# Mutating a nanobody against a bacterial core-binding domain protein

The target is a bacterial core-binding (CB) domain-containing protein.

Target sequence: MKRFESFLAPLMEEFLTYRESQGYVLKNYKAKLQRFDDYLVENGKDSGLLDSAFFLEMRTNLKMEPVSVNITLSAVRNFFQFLVRRGYYQSNPFEMFHQ

Starting nanobody, numbered sequentially along the chain: QVQLQESGGGLVQPGGSLRLSCAASGSTISDYIMGWYRQAPGKQREQVATITGTGFTYYADSVKGRFTISRDNAKNTVYLQMNSLKPEDTAVYYCNALRLLRNGRIYVSWGQGTQVTVSS

Folding the sequences together gives this model.
């Protein structure tokens, strides 16, 4: 089973541990975050700016069915919401994204 | 800005132990994600251990159960306790500090590295 490899890996694991502690089933959620992690690694993202423009570009570059893209982005949005609530991030970059 | 200095590396026999230290200056580390990474000659730098601002720890599978990351915010220092060392643990070990800033900017600072050599 593949593990998270990007610079966000420890935060992703913390988020999933938190969701598990709240009673959520993790399997599909972890898979969606894995797609995001793979994207970060494949695109060499280890610095710079994770803003709305970055995530808009990611949406156009994900090579999967539209419904799968939306589910992946929803999982990533929830991850960043967690980062904002924990003080790791100032604002959710997905605020401009709605289905 | 945070500046990082590693120490505690050296030569050790297989099965031995070392404790690496990463002293931070310029800023407090309490809100940073702190990590230890390593790079062996001819290989890519790999994550070894990470500790978040809330104390959550995350380890590479190859070191799980043998290495322990910890932080002492009062001393502004992060540690890596390395037990049961193996020749494949031989590498330069780097400390880093990471924080997500306003508007999504990623701030990363790296130390200069400390050599760990495990050889009989």
């Amino acid at each position: 089973m593949k593990r998270f490899e990007s610079f966000l890996a420890p935060l992703m694991e913390e988020f999933l541990t938190y969701r598990e502690s709240q009673g959520y089933v993790l399997k599909n959620y972890k898979a969606k975050l894995q797609r995001f992690d793979d994207y970060l690694v494949e695109n060499g993202k280890d610095s710079g700016l994770l803003d709305s423009a970055f995530f808009l570009e990611m949406r156009t570059n994900l090579k999967m069915e539209p419904v799968s893209v939306n589910i992946t982005l929803s999982a990533v949005r929830n991850f960043f919401q967690f980062l904002v609530r924990r003080g790791y991030y100032q604002s959710n970059p997905f605020e401009m994204f709605h289905q | 800005q945070v500046q990082l200095q590693e120490s505690g590396g050296g030569l050790v026999q297989p099965g031995g132990s070392l404790r690496l230290s990463c002293a931070a200056s310029g800023s407090t580390i309490s809100d940073y994600i702190m990590g230890w990474y390593r790079q062996a000659p001819g290989k890519q730098r790999e994550q070894v251990a990470t500790i978040t601002g809330t104390g959550f720890t995350y380890y590479a599978d190859s070191v799980k159960g043998r290495f322990t990351i910890s932080r002492d915010n009062a001393k502004n220092t992060v540690y890596l306790q390395m037990n049961s060392l193996k020749p494949e643990d031989t590498a330069v070990y780097y400390c880093n500090a990471l924080r997500l800033l306003r508007n999504g900017r990623i701030y990363v600072s790296w130390g200069q590295g400390t050599q760990v050599t495990v050889s009989s």

All structures and binding outcomes here are computed predictions, not laboratory measurements.

## Round 1: N103->G

Predicted affinity rises with N103->G in the binder's CDR3, making this variant the current lead. Both residues only graze the target, but the binder's R105 now rests against target L49, and its I106 against target D46. Glycine's flexibility may help the loop settle.

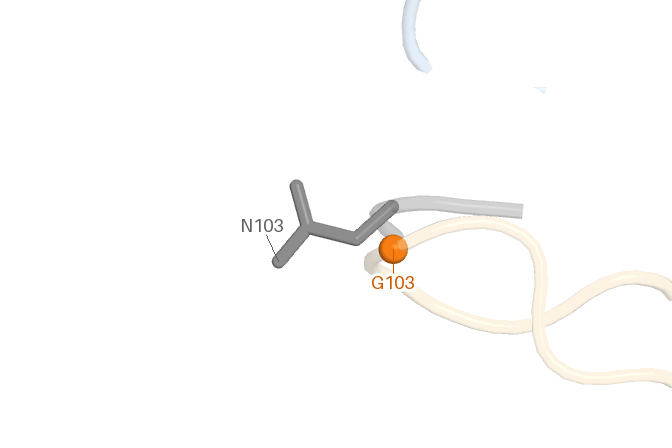
N103->G, with the old side chain gray and the new orange; target residues, blue in close-ups, are too distant to appear here. Throughout, dashed lines are the polar contacts of just the one model drawn; a bond that most other predictions lack is treated as absent in the text.

## Round 2: G53->I/L98->F/V108->N

G53->I/L98->F/V108->N raises predicted affinity, and all three mutations carry forward. In CDR2, I53 leans on target Y88, which glycine hardly reached, although the binder's T54 loses its hydrogen bonding to that tyrosine. In CDR3, F98 keeps leucine's contact with target F7 and adds L8, while position 108 still only brushes target D46. Fuller hydrophobic packing is a plausible cause, though no single mutation can take the credit.

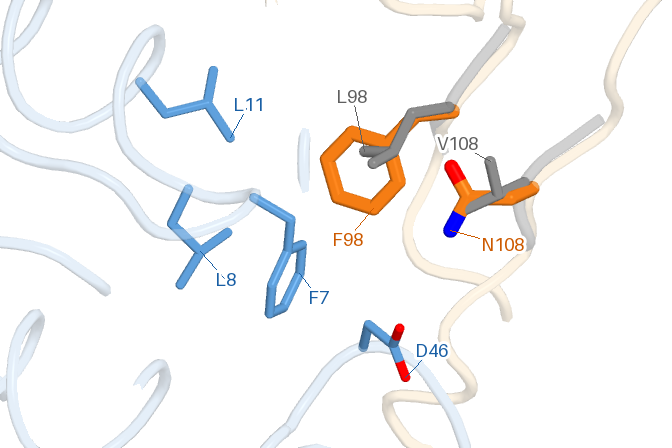
L98->F and V108->N with target F7, L8, L11 and D46.

## Round 3: I53->L/L101->I/I106->F

Predicted affinity falls sharply with I53->L/L101->I/I106->F. The first two mutations change little locally. In CDR3, however, F106 loses isoleucine's contacts with target D46 and S47 and its backbone hydrogen bond to G48. The ring may be too bulky to let the two backbones pair.

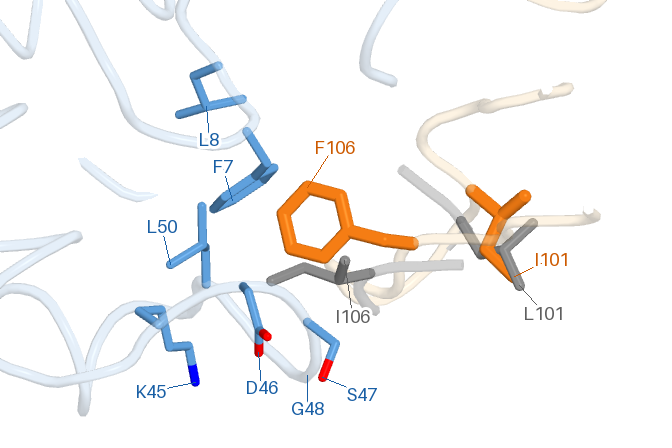
I106->F and L101->I with target F7, D46, S47, G48 and L50.

## Round 4: I29->V/Y32->F/I33->V

The CDR1 mutations I29->V/Y32->F/I33->V leave predicted affinity about level and are not kept. Positions 29 and 32 have no stable target contact before or after. The shorter V33 retains target Y88 but loses L11, which the binder's T52 picks up, perhaps compensating.

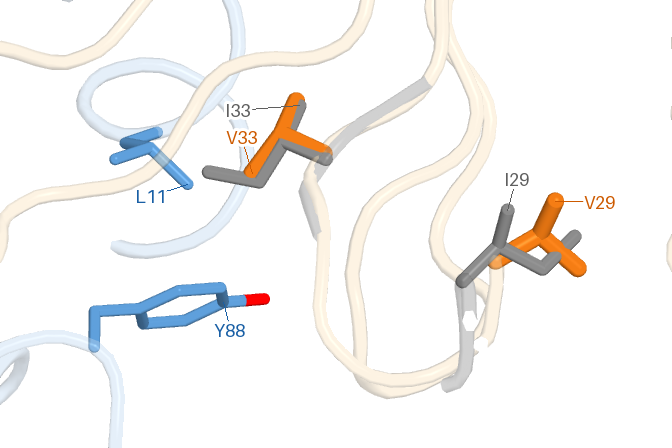
I33->V and I29->V with target L11 and Y88.

## Round 5: Y58->L/L101->D/G103->D

Y58->L/L101->D/G103->D lowers predicted affinity. In CDR2, Y58 hydrogen-bonds to target R3 and the F4 backbone while lying against R3, A9, P10 and E13. Leucine keeps only E13. That loss could explain the fall, though the new CDR3 aspartates also bring charge to the edge of a largely hydrophobic patch around target Y89.

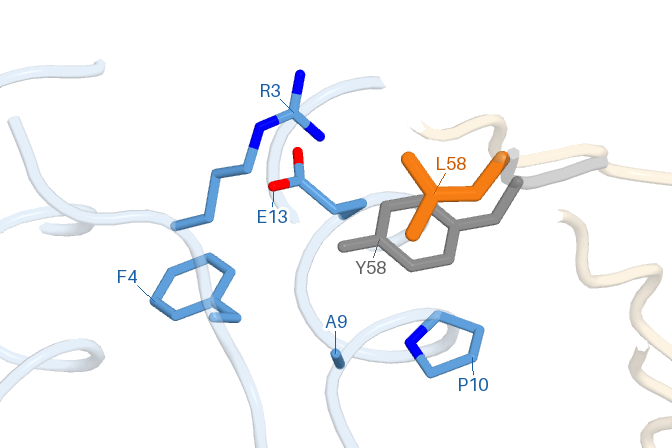
Y58->L with target R3, F4, A9, P10 and E13.

## Round 6: T52->G

On its own, T52->G reduces predicted affinity. This CDR2 threonine sits against target E14 and Y88 and hydrogen-bonds to both, whereas glycine merely skims Y88. A new bond from the binder's I53 backbone to target Y88 apparently cannot make up for this and for contacts lost at binder Y58 and Y59.

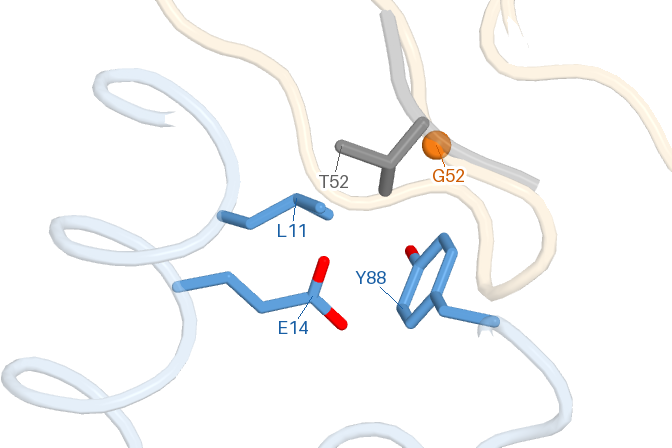
T52->G with target L11, E14 and Y88.

## Round 7: Y32->F

Predicted affinity hardly moves with Y32->F, so the current lead stays. Neither ring makes lasting contact with the target, which suggests that this CDR1 hydroxyl is dispensable.

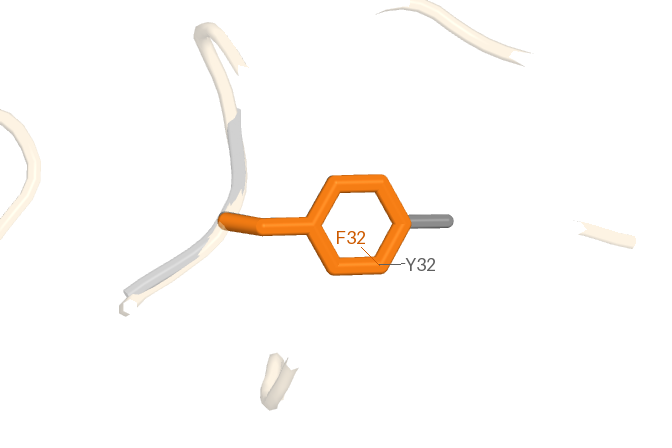
Y32->F, with no target residue near enough to draw.

## Round 8: I53->V/F98->I/R105->T

With I53->V/F98->I/R105->T, predicted affinity drops. V53 still meets target Y88, but in CDR3, I98 holds target F7 without reaching L8, and T105 gives up arginine's packing against target L49. The smaller side chains probably cover this hydrophobic surface less well.

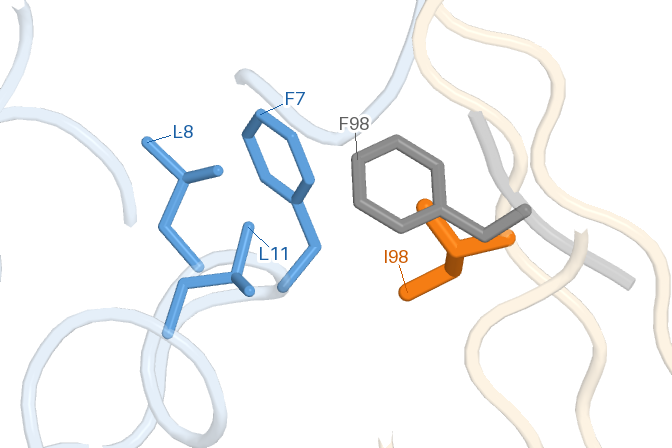
F98->I with target F7, L8 and L11.

## Round 9: I33->L/T50->Y/L100->K

A steep fall in predicted affinity follows I33->L/T50->Y/L100->K. The variant cannot be placed reliably on the target, so only the old contacts offer clues: I33 with target L11 and Y88, T50 with target P10, and L100 with target L50 and Y89. Tyrosine may crowd the proline, and lysine would put a charge into a hydrophobic contact.

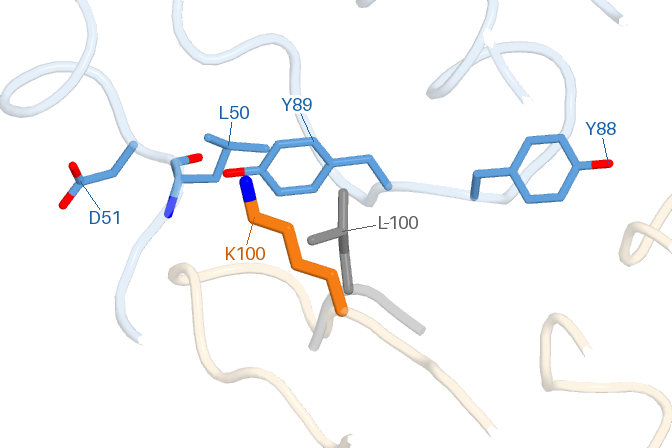
L100->K laid onto the current lead's pose, with target L50, D51, Y88 and Y89.

## Round 10: F98->Y/R102->G/I106->V

Predicted affinity declines with F98->Y/R102->G/I106->V, all in CDR3. Y98 gains a hydrogen bond to the target's F7 backbone but loses L8. V106 preserves the backbone bond to target G48 yet no longer packs against D46, G48 or L50. G102 gives up only a glancing touch on target Q90, so thinner packing seems the likelier cause.

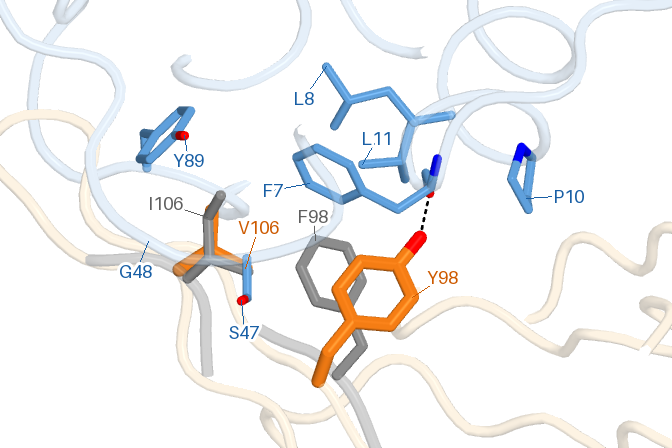
I106->V and F98->Y with target F7, L8, S47 and G48.

## Round 11: Y58->F/F98->L/G104->S

Y58->F/F98->L/G104->S sends predicted affinity far down. Lacking the hydroxyl, F58 loses the hydrogen bonds to target R3 and F4 and keeps only its E13 contact. L98 no longer reaches target L8. In CDR3, S104 touches target Y89 but forfeits glycine's backbone bonds to L50 and Y89. Any of these losses could contribute.

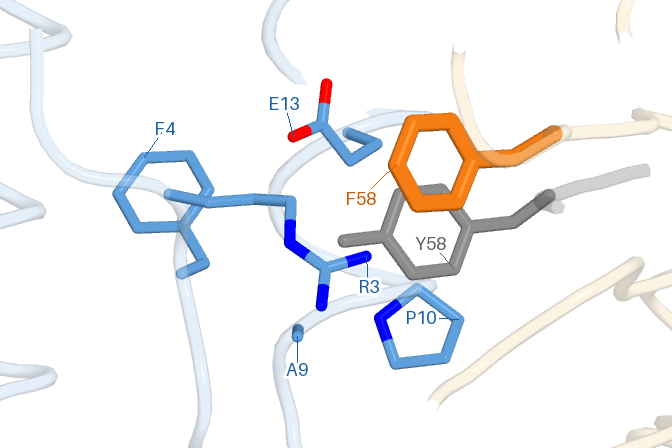
Y58->F with target R3, F4, A9, P10 and E13.

## Round 12: T52->H/I53->T/N108->K

Predicted affinity plunges with T52->H/I53->T/N108->K, and no dependable model of the complex emerges. Histidine may not fit where T52 bridges target E14 and Y88, and T53 offers that tyrosine less hydrophobic surface. N108 has only a faint contact with target D46 to lose.

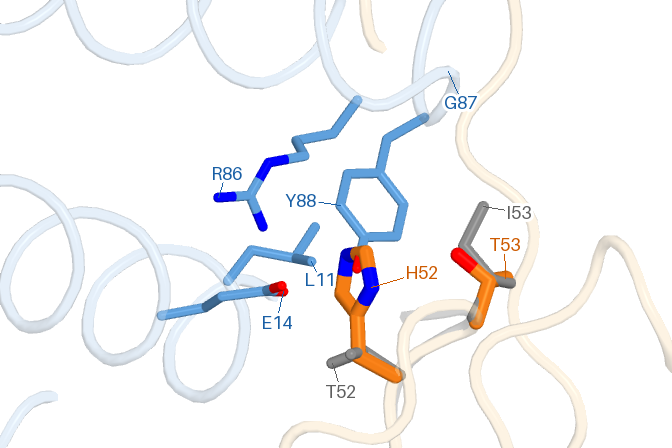
T52->H and I53->T laid onto the current lead's pose, with target L11, E14, R86 and Y88.

## Round 13: T52->D

T52->D alone causes a large fall in predicted affinity, again leaving the binding geometry uncertain. Threonine can donate a hydrogen bond to target E14, while aspartate would face that glutamate with another negative charge. Repulsion is a reasonable inference, and the glycine result suggests that threonine's own contacts matter too.

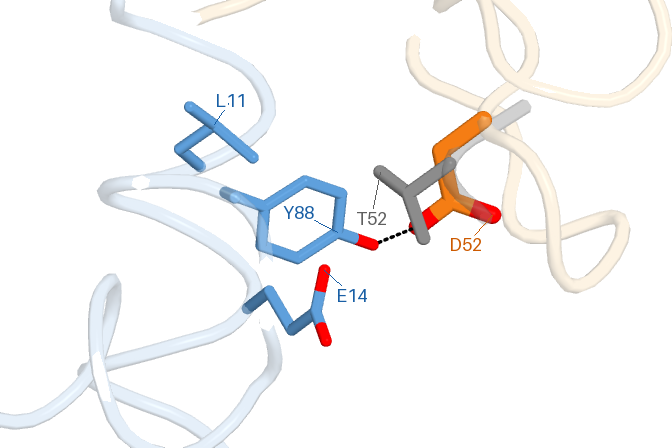
T52->D with target L11, E14 and Y88.

## Round 14: F56->K/Y59->W/R102->L

F56->K/Y59->W/R102->L cuts predicted affinity severely and yields no trustworthy placement. In the current lead, F56 of CDR2 lies across the target helix at E13, E14 and T17, the Y59 backbone bonds to target R3, and R102 grazes target Q90. Lysine may replace the flat ring poorly despite the nearby glutamates, but its effect cannot be separated from the others.

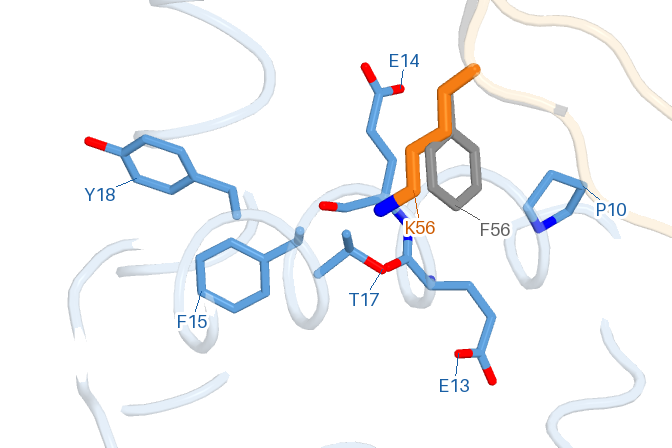
F56->K laid onto the current lead's pose, with target E13, E14 and T17.

## Round 15: I29->V

Predicted affinity is essentially unchanged by I29->V, and the current lead stands. Neither side chain engages the target steadily from this CDR1 position.

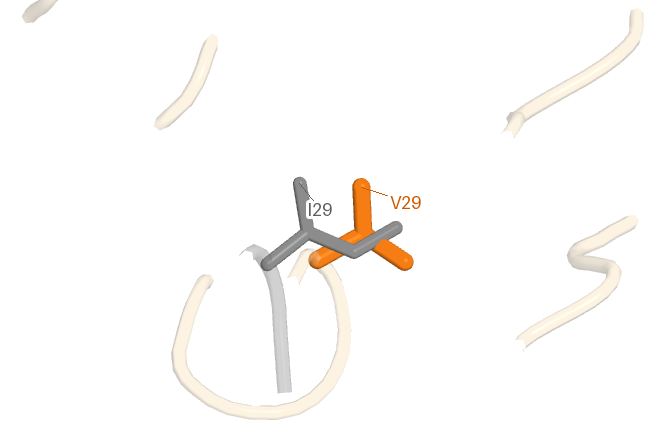
I29->V, with no target residue within drawing range.

## Round 16: I29->V/I33->V/Y107->E

I29->V/I33->V/Y107->E lifts predicted affinity and becomes the current lead. V33 retains target L11 and Y88, and the binder's T52 and F98 now also meet L11. Binder N108 gains a hydrogen bond to the target's D46 backbone, while Y58 loses target F4 and A9.

Both valines appeared in round 4 without benefit, which hints at a role for Y107->E in CDR3. That mutation is never tested alone, however, and neither Y107 nor E107 holds a target contact, so any effect is presumably indirect.

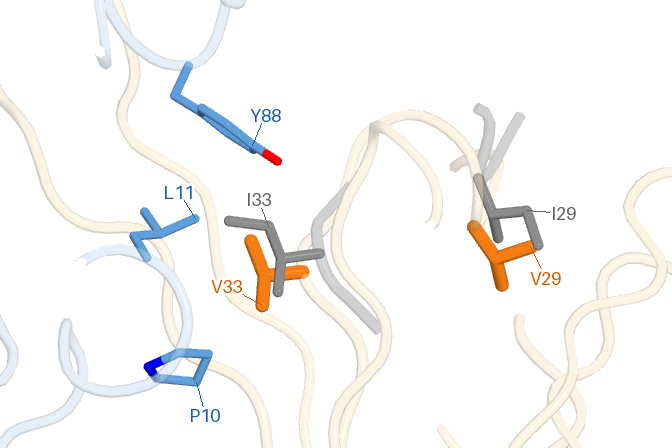
I33->V and I29->V with target P10, L11 and Y88.

## The final design

The best design comes from round 16 and carries I29->V/I33->V/G53->I/L98->F/N103->G/Y107->E/V108->N. Its predicted affinity is far above that of the start, and its interface is modelled with moderate confidence.

Final sequence: QVQLQESGGGLVQPGGSLRLSCAASGSTVSDYVMGWYRQAPGKQREQVATITITGFTYYADSVKGRFTISRDNAKNTVYLQMNSLKPEDTAVYYCNAFRLLRGGRIENSWGQGTQVTVSS

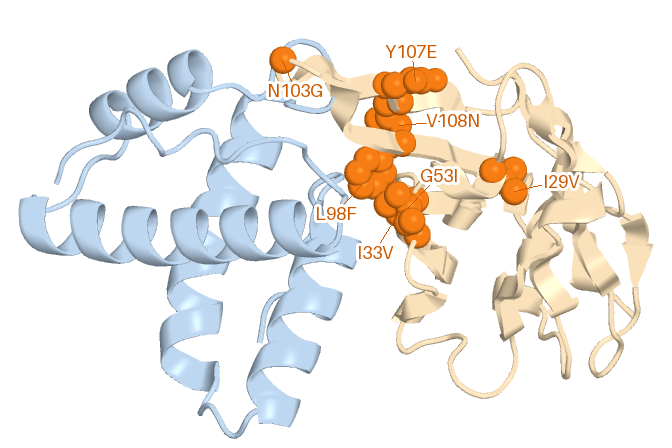
The final complex, with the target pale blue, the binder pale orange and the mutated side chains as orange spheres.

## What this target wants from a binder

The predictions favor hydrophobic cover from CDR3: F98 over target F7, L8 and L11, L100 against target L50 and Y89, and I106 along the target's D46 to L50 loop. Binder G104 and I106 also bond to that loop's backbone. Glycine is favored at 103 and appears to suit 104, while variants carrying a larger or smaller residue at 106 fare worse.

In CDR2, they favor a small, neutral hydrogen-bonding residue, T52, between target E14 and Y88, with hydrophobic I53 and CDR1's V33 also against Y88. Aromatic F56 covers the target helix, and Y58 supplies both a ring for target P10 and a hydroxyl for R3.

The clearest things to avoid are aspartate and glycine at binder position 52. Less certainly, because the mutations came in groups, the predictions also argue against lysine at 56 or 100, bulky rings at 50 or 52, and replacing Y58 or F98.